The target is a DUF2087 domain-containing protein from Micropruina.

Target sequence: MSEPPHWRRVAATLADPDRRLLYARLVLAGPDEPLRLDDLDAADRRRLTALTGAGLAVVDDGVVRAGDPFSALLQARPVQRATGAERFLTGGRLGVLPRTQRDRQEVLGWLVERAVHDTELLDEKELTRRLAALADDPVALRRYLVDAGELHRDPDGRNYRRGSSGSDPA

Starting minibinder: DPFSKLFNYIAEGKLPPDEAILTAYKLLMAIVRHAKAMKSGDYEKAREVQDEVAEEHRKVLELIEEAEEESN

All structures and outcomes here are a structural model's predictions, plausible but never measured.

## Variant 1: position 51

Q: What happens on changing the binder's aspartate 51 to lysine?

A: Computed binding is essentially unchanged. Neither side chain, on helix 3, makes lasting contact with the target, which probably explains why reversing the charge matters little. The starting design remains the current lead.

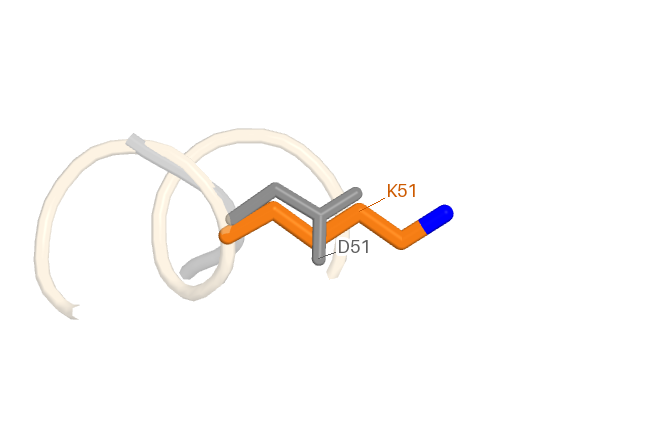
Aspartate 51 to lysine, with the old side chain gray and the new orange; target residues, blue in these close-ups, are too distant to appear. Throughout, dashed lines are the polar contacts of just the one model drawn; a bond that most other predictions lack is treated as absent in the text.

## Variant 2: positions 3, 8, 28 and 39

Q: What about phenylalanine 3 to serine, asparagine 8 to lysine, leucine 28 to phenylalanine and lysine 39 to arginine?

A: This variant is predicted to bind more tightly and becomes the current lead. On binder helix 2, Leu28 met the target's Tyr23; the broader Phe28 ring also reaches Ala24 and Val27, though the binder's Val32 loses Ala24. Ser3 keeps contact with target Arg20, Lys8 still only grazes target Ala15, and Arg39 now brushes target Leu28 and Glu33. Wider nonpolar coverage is a plausible cause, but no single change can be credited.

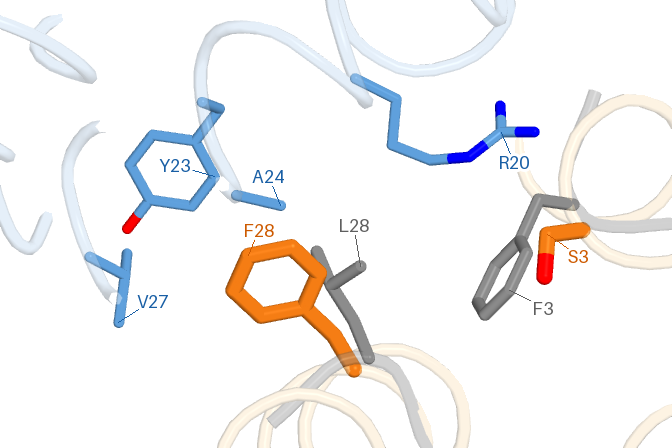
Leucine 28 to phenylalanine and phenylalanine 3 to serine, with target Arg20, Tyr23, Ala24 and Val27.

## Variant 3: positions 14, 16, 28 and 66

Q: How do lysine 14 to glutamate, proline 16 to phenylalanine, phenylalanine 28 to isoleucine and glutamate 66 to tyrosine fare together?

A: Computed binding goes down sharply, and the model cannot place the binder reliably. In the current lead, Pro16 rests against target Arg87 and Phe28 covers target Tyr23, Ala24 and Val27, while Lys14 and Glu66 make no lasting contact. Losing the ring or the loop's rigid proline could be responsible. The changes are discarded.

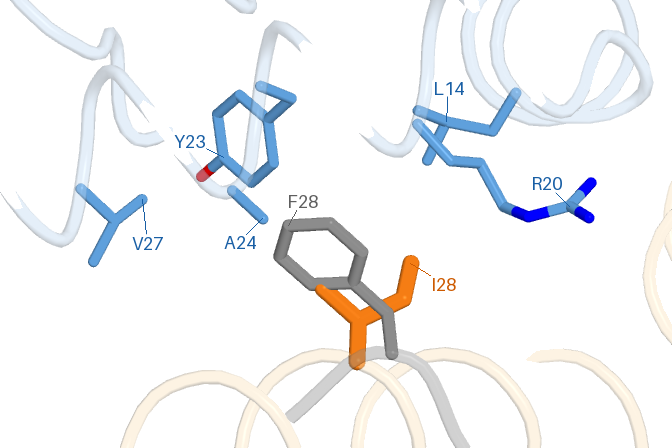
Phenylalanine 28 to isoleucine, with target Tyr23, Ala24 and Val27.

## Variant 4: positions 8, 11, 17 and 65

Q: What follows from lysine 8 to histidine, alanine 11 to glycine, proline 17 to aspartate and glutamate 65 to arginine?

A: A weaker binder is expected, so the current lead stays. The binder's Ala11 made a backbone hydrogen bond to target Arg8 and nestled against Ala11 and Ala12; glycine only skims them. Asp17 loses proline's contact with target Trp7, His8 still grazes target Ala15, and position 65 stays clear. The binder shifts, gaining contacts with target Leu74 and Ala24 while its Ile21 and Met29 lose theirs with Phe70 and Val27. Poorer nonpolar fit at positions 11 and 17 may be the cause.

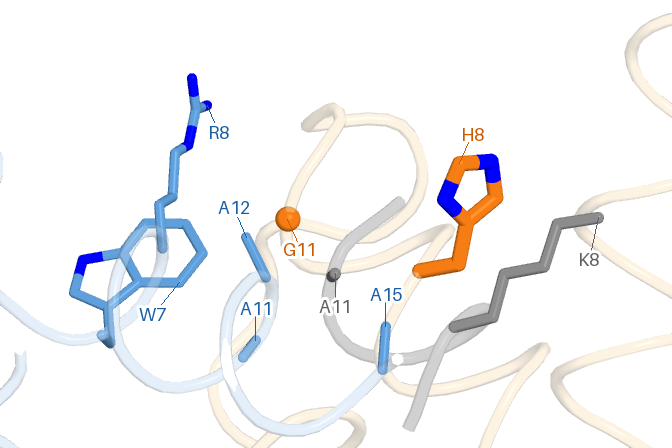
Alanine 11 to glycine and lysine 8 to histidine, with target Arg8, Ala11, Ala12 and Ala15.

## Variant 5: positions 28, 32, 35 and 66

Q: What about phenylalanine 28 to tyrosine, valine 32 to alanine, alanine 35 to glycine and glutamate 66 to leucine?

A: The variant scores far below the current lead, with no dependable binding arrangement, and is dropped. Val32 lay against target Val27 and Leu28, and Ala35 against that same leucine. Shrinking both removes nonpolar surface, while tyrosine brings a hydroxyl to the patch Phe28 covered. Any of these could hurt; Glu66 had no lasting contact.

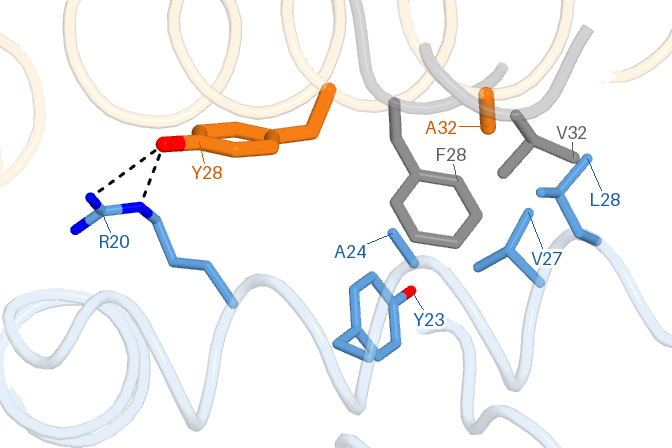
Phenylalanine 28 to tyrosine and valine 32 to alanine, with target Tyr23, Ala24, Val27 and Leu28.

## Variant 6: position 29

Q: What does methionine 29 to isoleucine do?

A: It is predicted to impair binding greatly and is not kept. Met29 reaches target Val27, whereas Ile29 holds no contact, although the binder's Tyr25 picks up target Leu74. The shorter, branched isoleucine probably cannot span the gap that flexible methionine does.

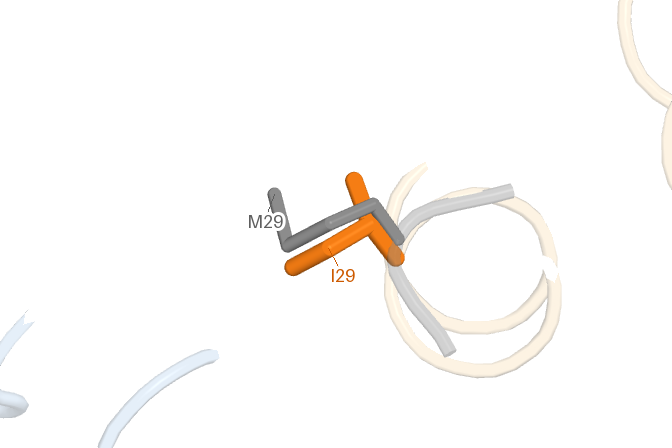
Methionine 29 to isoleucine, with no target residue near enough to show.

## Variant 7: position 22

Q: How does leucine 22 to alanine fare?

A: Computed binding goes up, making this the current lead. Leu22, on helix 2, touched target Leu74; Ala22 meets target Val79 instead. The binder shifts, bringing its Tyr25 onto Leu74 and its Val32 back to Ala24. The smaller side chain may let the helix settle more snugly.

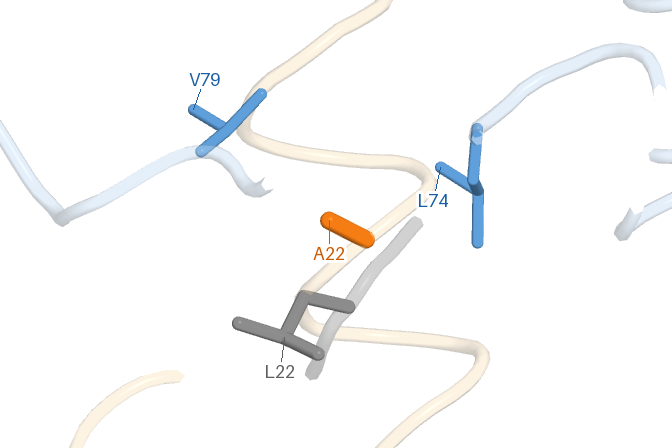
Leucine 22 to alanine, with target Leu74 and Val79.

## Variant 8: position 51

Q: With Ala22 in place, what does aspartate 51 to lysine do?

A: It scores about level with the current lead and is not adopted. Position 51 again stays away from the target. A hydrogen bond from binder Arg39 to the backbone of target Leu28 disappears, suggesting that this bond contributes little.

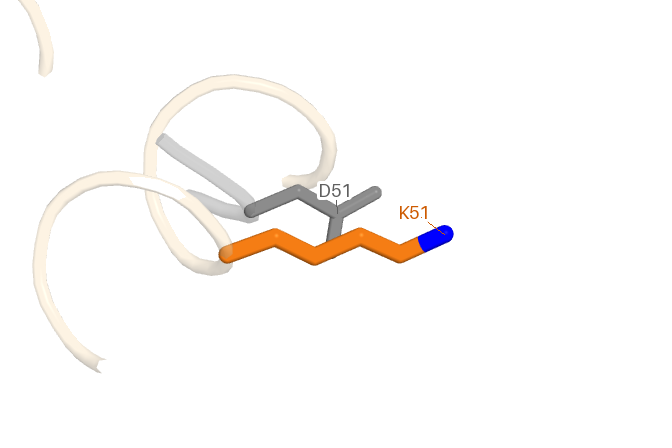
Aspartate 51 to lysine, with no target residue close by.

## Variant 9: position 7

Q: What happens with phenylalanine 7 to proline?

A: The variant is predicted to bind much more weakly, its placement becomes uncertain, and it is set aside. Phe7 lies against target Ala11, Leu14, Ala15 and Arg20. Proline lacks that broad aromatic surface and cannot donate a helical backbone hydrogen bond, so it likely disturbs both the interface and helix 1.

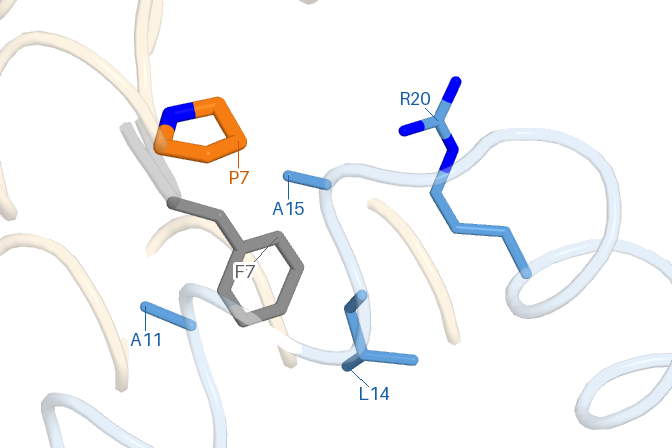
Phenylalanine 7 to proline, with target Ala11, Leu14, Ala15 and Arg20.

## Variant 10: position 25

Q: And tyrosine 25 to leucine?

A: A far weaker binder is expected, with no trustworthy model of the complex, so Tyr25 stays. Its ring meets target Phe70 and Leu74. Leucine is hydrophobic too, which suggests that the ring's reach and flat shape matter here.

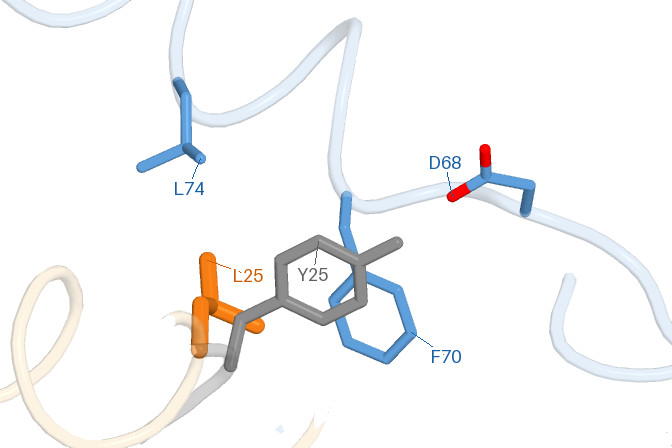
Tyrosine 25 to leucine, with target Asp68, Phe70 and Leu74.

## Variant 11: position 10

Q: What is the effect of isoleucine 10 to valine?

A: Computed binding falls steeply, and Ile10 is retained. Both residues touch target Trp7 and Ala11, but with valine the binder shifts and its Arg39 loses the hydrogen bond to target Leu28. Valine, one carbon smaller, may fill the space less well, though the contacts hardly explain so large a drop.

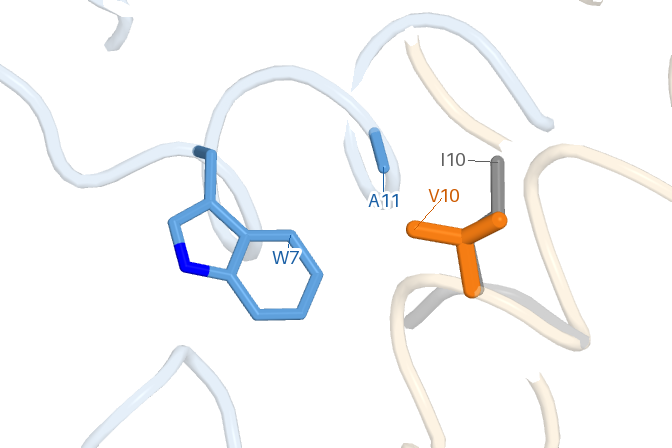
Isoleucine 10 to valine, with target Trp7 and Ala11.

## Variant 12: positions 8, 12, 62 and 69

Q: What about lysine 8 to tyrosine, glutamate 12 to leucine, glutamate 62 to phenylalanine and glutamate 69 to lysine?

A: Together they are predicted to impair binding, and none is kept. Tyr8 grazes target Ala15 as lysine did, Leu12 newly brushes target Arg8, and positions 62 and 69 remain out of contact. The binder shifts, parting its Tyr25 from target Leu74 and breaking the Arg39 hydrogen bond. The added hydrophobic groups find little to cover, but which change hurts is unclear.

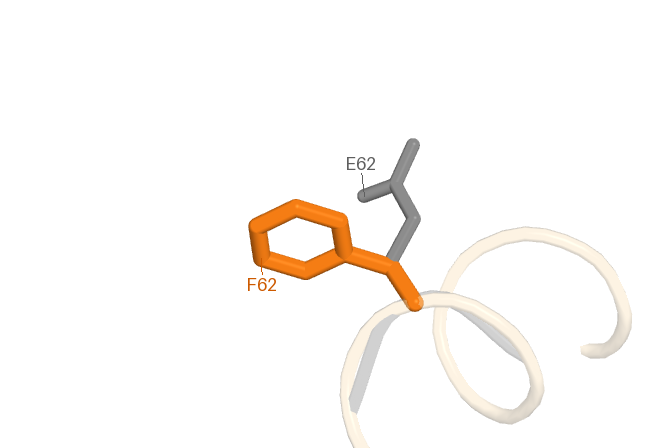
Glutamate 62 to phenylalanine, with no target residue in range.

## Variant 13: position 21

Q: What does isoleucine 21 to leucine do?

A: This variant is expected to be a stronger binder and takes over as the current lead. Ile21 touched target Trp7 and Phe70; Leu21 keeps Phe70 and trades Trp7 for Leu73. Leucine is the same size but branches farther from the backbone, which may suit this nonpolar patch better.

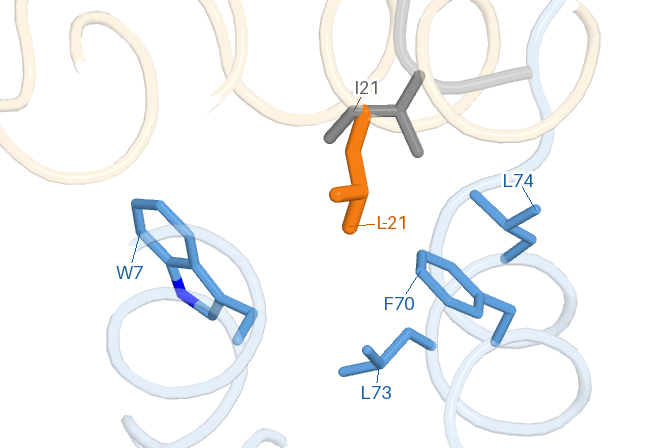
Isoleucine 21 to leucine, with target Trp7, Phe70, Leu73 and Leu74.

## Variant 14: position 10

Q: Alongside Leu21, how does isoleucine 10 to valine fare?

A: It scores far below the current lead and is dropped. Valine keeps target Trp7 and Ala11 as neighbors, but the binder again shifts. Its Leu21 gains target Trp7 and its Tyr25 hydrogen-bonds to target Asp68, without making up the loss. The repeated result suggests that isoleucine's extra bulk matters.

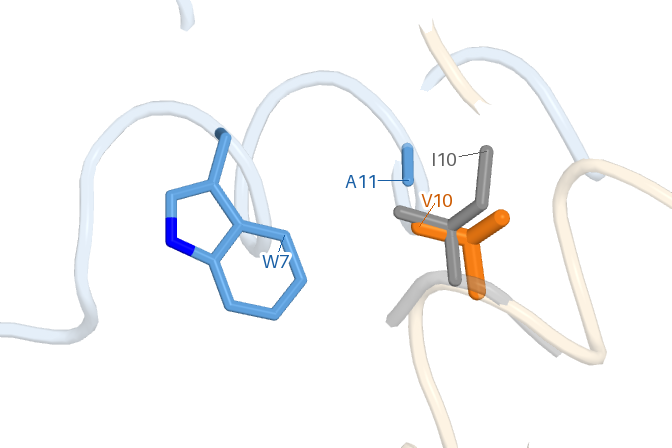
Isoleucine 10 to valine, beside target Trp7 and Ala11.

## Variant 15: position 9

Q: What follows from tyrosine 9 to leucine?

A: Computed binding holds roughly steady, and the current lead stands. Neither residue has lasting contact with the target, which probably explains the tolerance. The binder shifts and its Asp18 meets target Thr90, with no clear benefit.

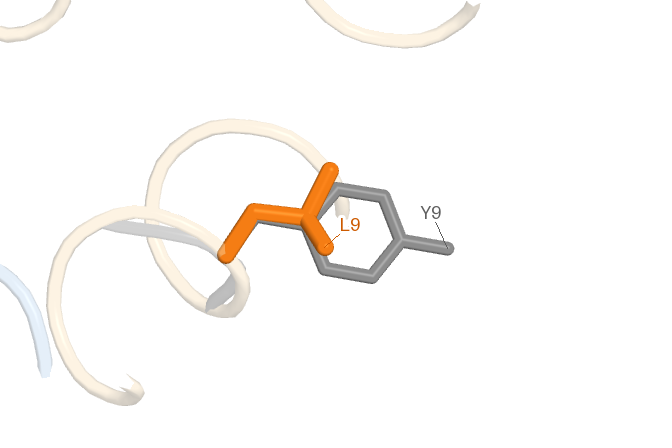
Tyrosine 9 to leucine, with no target residue near enough to draw.

## The resulting design

Variant 13 is the best overall, predicted to bind far more tightly than the starting design through a confidently modelled interface. It carries Ser3, Lys8, Leu21, Ala22, Phe28 and Arg39.

Final sequence: DPSSKLFKYIAEGKLPPDEALATAYKLFMAIVRHAKAMRSGDYEKAREVQDEVAEEHRKVLELIEEAEEESN

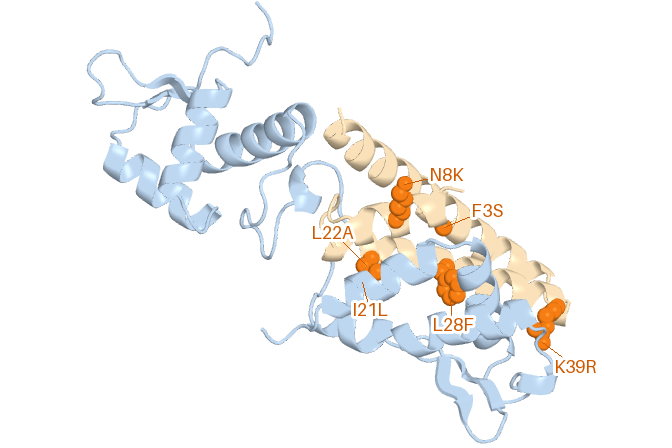
The final complex, with the target pale blue, the binder pale orange and the changed side chains as orange spheres.

## What this target wants

The predictions favor a closely fitted, largely nonpolar face across binder helices 1 and 2. On helix 1, that means Phe7 against target Ala11, Leu14, Ala15 and Arg20, and the full bulk of Ile10 against target Trp7. On helix 2, they favor Leu21 and aromatic Tyr25 at target Phe70, small Ala22 by target Val79, and long, flexible Met29 reaching target Val27.

Binder Phe28, Val32 and Ala35 cover the target's patch from Tyr23 to Leu28, while binder Ala11 and Pro17 fit near target Arg8 and Trp7; these were tested only in combined changes. Binder Asp1 and Asp18 form salt bridges with target Arg20 and Arg77, and binder Ser4 hydrogen-bonds to target Ala15 and Arg20, though none was varied.

The predictions argue against proline at binder position 7, valine at 10, leucine at 22 or 25 and isoleucine at 29. The changes tried at positions 9 and 51, away from the interface, make little computed difference.